The starting design was a 70-residue minibinder with four helices, set against a HicB family antitoxin from an Actinomycetes type II toxin-antitoxin system. All structures and binding outcomes described here were computed rather than measured.

Target sequence: MAHFDRIFDEPESTGDPDEYADVKYTSYTGIATRTGKQWTVNVRDLPDGRAVLAQGSHWNDARRNTHQAIVELLGVEPHTVGVRLVPDDPDIAAALTAVVAARTARADAEQAERDTVADTARLLTSKGWSTRDAGGALSLSPQRISQLAPRDAE

Starting binder: QEFSKEEVKRFMRFALKFVRYYKKLQKENPDSKGSFEEILFKYKDKFQFFFDLFDIEMILSLIKKILKKQ

The binder's N-terminal loop formed backbone hydrogen bonds with target Tyr25 and Ser27, while helices 1 and 2 lay against the target's N-terminal region. Helix 3 met the target helix around Arg103. The following loop and helix 4 covered target Arg63, Arg64, His67 and the stretch from Pro78 to Val83. This design served as the first running best.

## Variant 1: S61M

The binder bearing S61M was predicted to perform like the running best. In helix 4, methionine touched target Pro78 and His79 just as serine had, so the longer side chain found no new partner. Serine was retained.

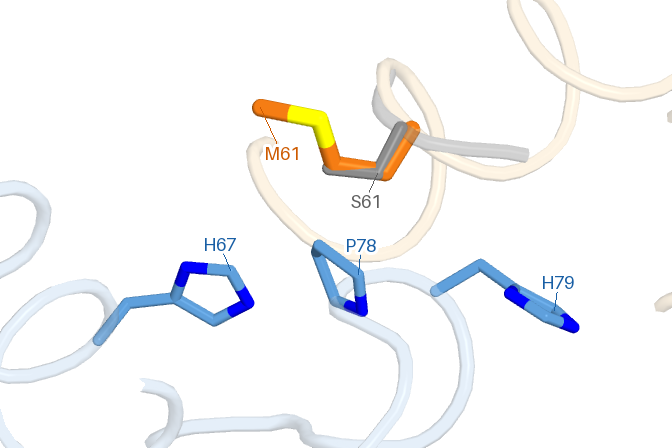
S61M beside target His67, Pro78 and His79, with the old side chain in gray, the new one in orange and target residues in blue. Throughout, dashed lines are the polar contacts of just the one model drawn; some don't hold up in repeat predictions, and the text doesn't count them.

## Variant 2: E57A

The E57A binder was a comparable hit to the running best in the prediction and was not adopted. Shortening this helix 4 side chain preserved contact with target His67 but gave up Arg64. Despite the nearby positive charges, the glutamate apparently contributed little.

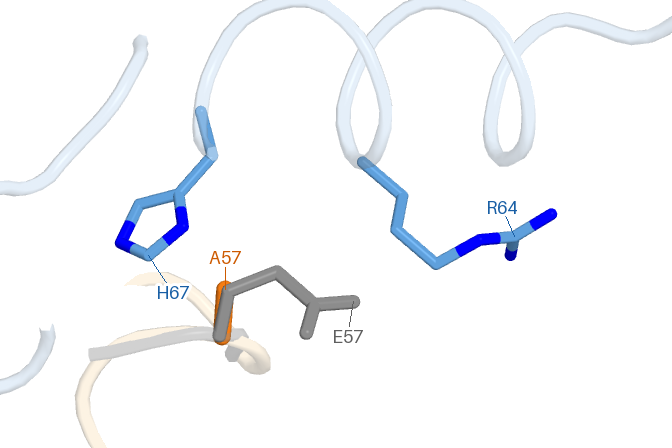
E57A beside target Arg64 and His67.

## Variant 3: M58N

With M58N in place, the modelled binder appeared to underperform the running best. Binder Met58, in helix 4, had nestled among target Tyr25, His79, Thr80, Val81 and Gly82, whereas asparagine reached only the last two. A short, polar amide probably filled this space poorly, and methionine stayed.

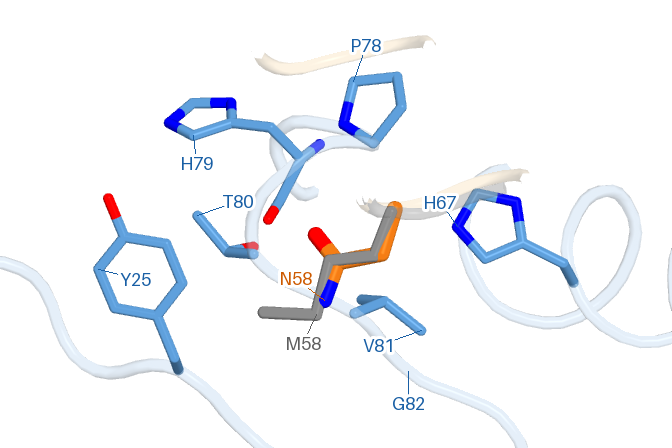
M58N among target Tyr25 and residues Pro78 to Gly82.

## Variant 4: K9Y/D55W/K65N

Our model estimated that K9Y/D55W/K65N did not change binding. In helix 1, Tyr9 still touched target Pro17 but lacked lysine's salt bridge to Asp18. Trp55, in the loop before helix 4, gave up the bridge to target Arg63, remained against Gly82 and Val83, and reached Ser27 and Arg84. Binder Asn65 preserved contact with target His79. Added packing may have offset the lost charge pairs; the set was not kept.

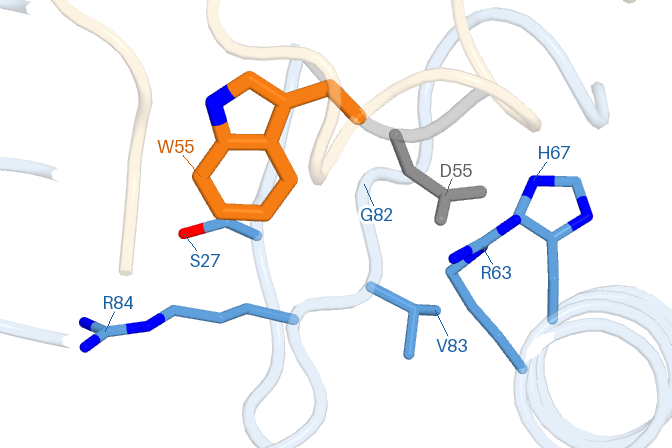
D55W with target Ser27, Arg63, Gly82, Val83 and Arg84.

## Variant 5: K9L/K17W/D52F

With K9L/K17W/D52F applied, predicted binding was maintained, and the running best stood. Binder Leu9 and Phe52 lost salt bridges to target Asp18 and Arg103, respectively, while retaining nonpolar contacts. In helix 1, Lys17 had touched target Phe8 and hydrogen-bonded to the Glu10 backbone; tryptophan instead lay against Phe4, Ile7 and Glu10. Exchanging polar interactions for hydrophobic surface seemed an even trade.

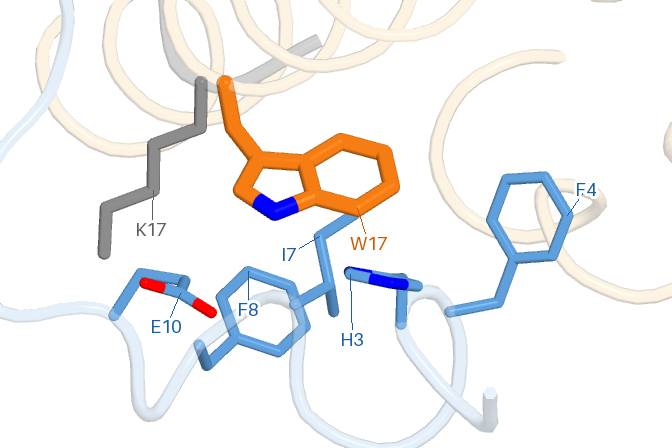
K17W near target Phe4, Ile7, Phe8 and Glu10.

## Variant 6: M58F

The binder bearing M58F was predicted to underperform the running best and was discarded. Phenylalanine touched target Val23 and Tyr25 but lost methionine's contacts from His79 to Gly82, and the binder shifted on the target. Together with M58N, this suggested that the site favored a long, flexible side chain, with hydrophobicity alone being insufficient.

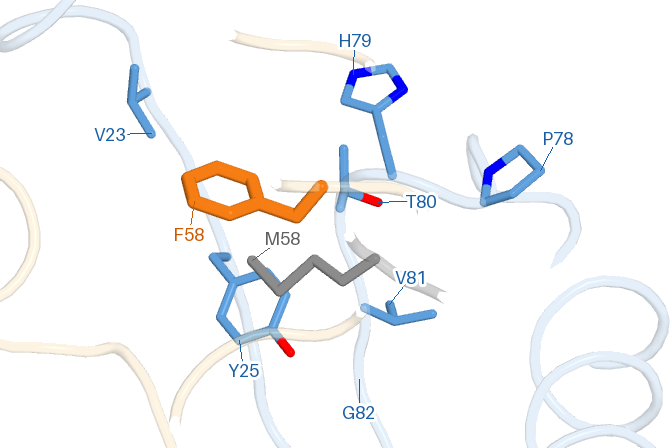
M58F with target Val23, Tyr25 and residues Pro78 to Gly82.

## Variant 7: Y21W

The Y21W binder was modelled as a comparable hit to the running best. The larger ring in helix 1 kept tyrosine's contacts with target Phe4 and Ile7 and added Ala2. Extra surface so near the target's terminus seemed to offer little, and tyrosine remained.

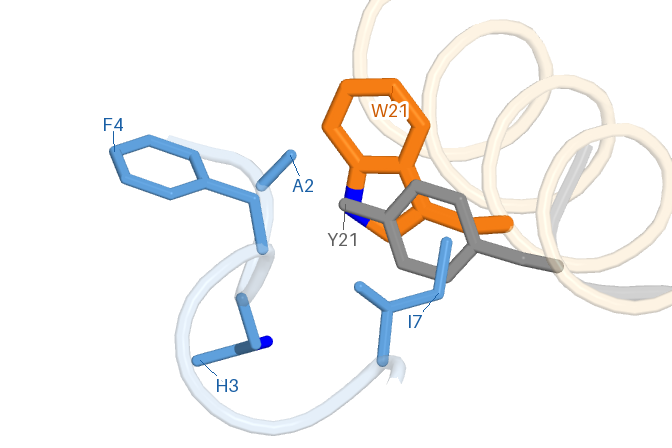
Y21W beside target Ala2, Phe4 and Ile7.

## Variant 8: E57Y

With E57Y in place, the modelled binder appeared to outbind the running best. Tyrosine preserved glutamate's contacts with target Arg64 and His67 and extended to Arg63. Aromatic rings can lie against the flat groups of arginine and histidine, which may explain the gain. Nearby, binder Asp55 acquired a hydrogen bond to the target Val83 backbone, although that had also appeared with E57A without benefit. E57Y was carried forward.

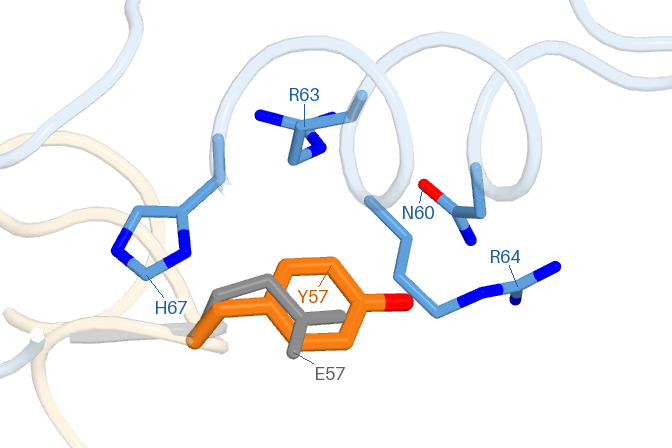
E57Y with target Asn60, Arg63, Arg64 and His67.

## Variant 9: Q1S

Our model estimated that Q1S left binding unchanged. Either residue at the binder's N-terminus bonded to target Ser27 backbone to backbone, an interaction that should depend little on the side chain. Glutamine was retained.

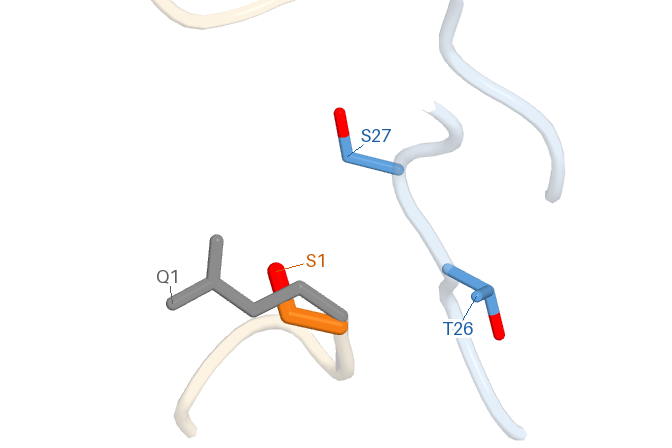
Q1S beside target Thr26 and Ser27.

## Variant 10: M12V/I56P/L62M

With M12V/I56P/L62M applied, predicted binding was enhanced. In helix 1, the smaller Val12 released target Tyr25 but kept Pro17 and Tyr20. Binder Pro56 rested against target Arg63, which isoleucine had only grazed, and sat at the start of helix 4, where proline is generally well accommodated. Further along that helix, Met62 added target Tyr20 to leucine's contact with His79. No substitution was tested alone, so the credit belonged to the set, which joined E57Y in the running best.

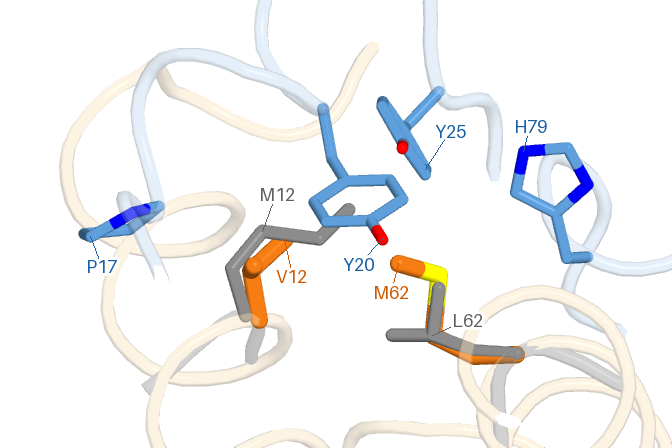
M12V/L62M with target Pro17, Tyr20, Tyr25 and His79.

## Variant 11: Y57D

The binder bearing Y57D was predicted to perform like the running best. Aspartate lost contact with target Arg63 but still touched Arg64 and His67, forming a salt bridge with Arg64. That pairing may have compensated for the ring's packing, so an aromatic residue was not essential in this background. Tyrosine stayed.

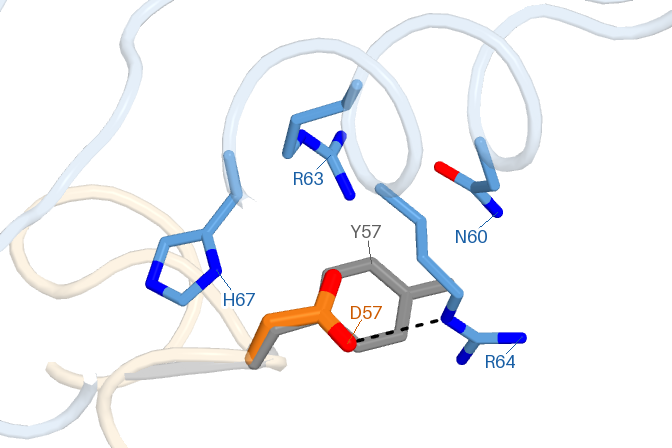
Y57D with target Arg63, Arg64 and His67.

## Variant 12: F14S/R20Y/Y21S

The F14S/R20Y/Y21S binder was a weaker predicted hit than the running best and was dropped. All three positions lay in helix 1. Phe14 had rested on target Phe4 and Phe8, whereas serine made no lasting contact. Binder Tyr20 replaced a salt bridge to target Glu10 with a hydrogen bond and touched Glu12 and Thr14. Binder Ser21 kept target Phe4 and added Phe8. Loss of aromatic packing or of the charge pair could have been responsible.

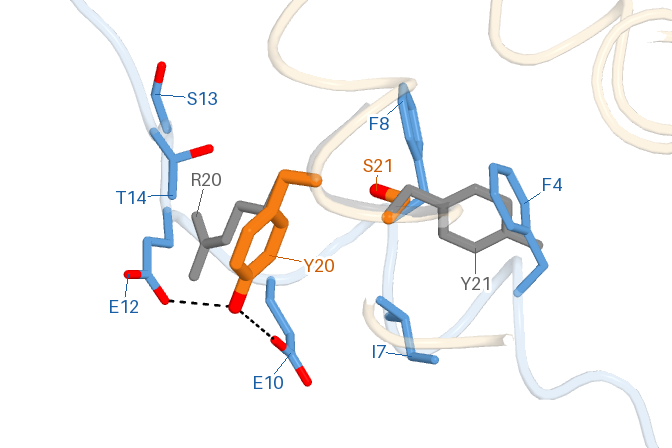
R20Y/Y21S with target Phe4, Phe8, Glu10, Glu12 and Thr14.

## Variant 13: K42R

With K42R in place, the modelled binder appeared to match the running best. Neither side chain at this helix 2 position engaged the target consistently, and the charge was conserved. Lysine was kept.

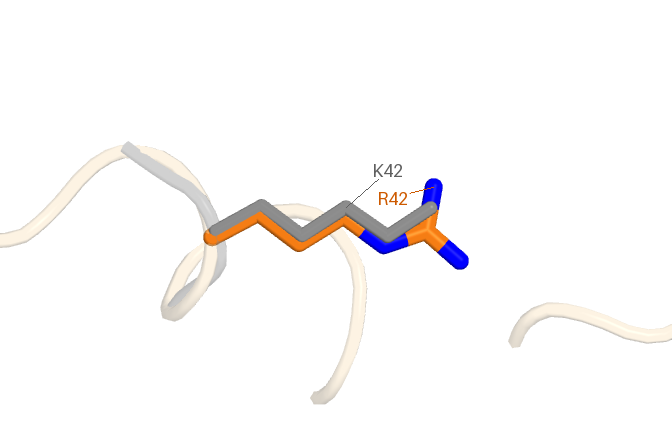
K42R, with no target residue near enough to be drawn.

## Variant 14: Q1S

Our model estimated that Q1S, now alongside M12V/I56P/E57Y/L62M, did not change binding. The backbone hydrogen bond to target Ser27 again persisted, and the substitution was not adopted.

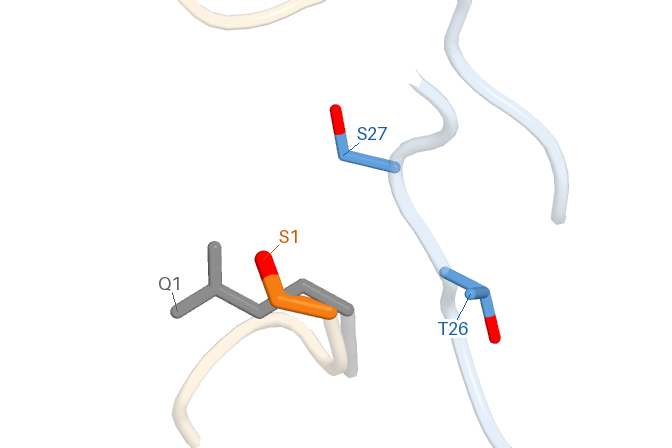
Q1S next to target Thr26 and Ser27.

## Variant 15: K9D/V12L/L16N

With K9D/V12L/L16N applied, binding was expected to be maintained. In helix 1, Lys9 had only brushed target Asp18, and aspartate found no stable partner. Binder Leu12 kept target Tyr20 and exchanged Pro17 for Ala21. Binder Asn16 traded packing against target Gly15 and Pro17 for a hydrogen bond to Asp18. This region seemed to accept several arrangements, and the running best stood.

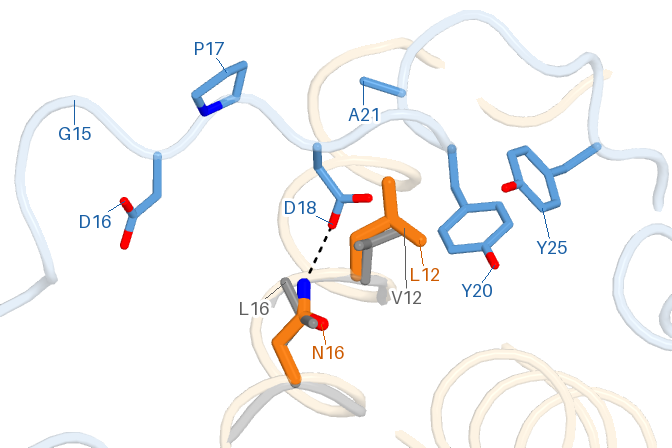
V12L/L16N with target Gly15, Pro17, Asp18, Tyr20 and Ala21.

## Variant 16: F3Y/F18L/D55A

The binder bearing F3Y/F18L/D55A was predicted to underperform the running best by a wide margin and was rejected. Tyr3, in the N-terminal loop, preserved the contacts with target Tyr25 to Ser27 and added Gly82. Leu18, in helix 1, still touched target Phe4. Binder Ala55, however, lost aspartate's packing against target Arg63, Gly82 and Val83 and its hydrogen bond to the Val83 backbone. This made D55A the likeliest cause, though it was not isolated.

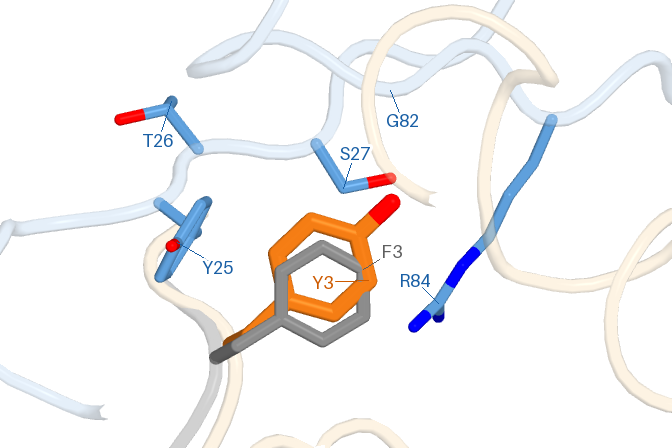
F3Y with target Tyr25, Thr26, Ser27, Gly82 and Arg84.

## The final design and the target's preferences

The best design overall was variant 10, carrying M12V/I56P/E57Y/L62M, and its predicted binding was far better than that of the starting design.

Final binder: QEFSKEEVKRFVRFALKFVRYYKKLQKENPDSKGSFEEILFKYKDKFQFFFDLFDPYMILSMIKKILKKQ

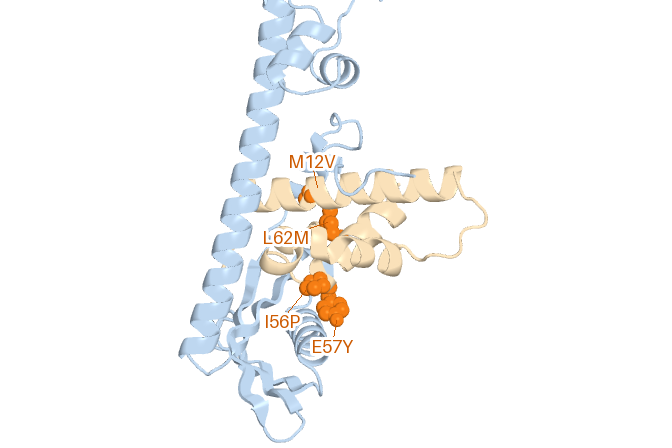
The final complex, with the target in pale blue, the binder in pale orange and side chains that differ from the start as orange spheres.

The predictions favored a close fit between helix 4 and the target surface around Arg63, His67 and His79 to Gly82. Methionine at binder position 58 was preferred to both a short amide and a rigid ring. Position 57 favored tyrosine over glutamate, although a salt-bridging aspartate later served about as well. Binder Val12, Pro56 and Met62 were favored as a group, contacting target Tyr20 and Arg63, while positions 1, 9, 42 and 61 tolerated the changes tried.

Less certainly, because the evidence came from combined substitutions, the predictions favored keeping binder Phe14 against target Phe4 and Phe8, binder Arg20 opposite target Glu10, and an aromatic residue at position 21. Position 55 appeared to need a side chain that reached target Gly82 and Val83, as both aspartate and tryptophan did. The changes to avoid were replacing binder Met58 with asparagine or phenylalanine and, probably, trimming the aromatic face of helix 1 or position 55 to small residues.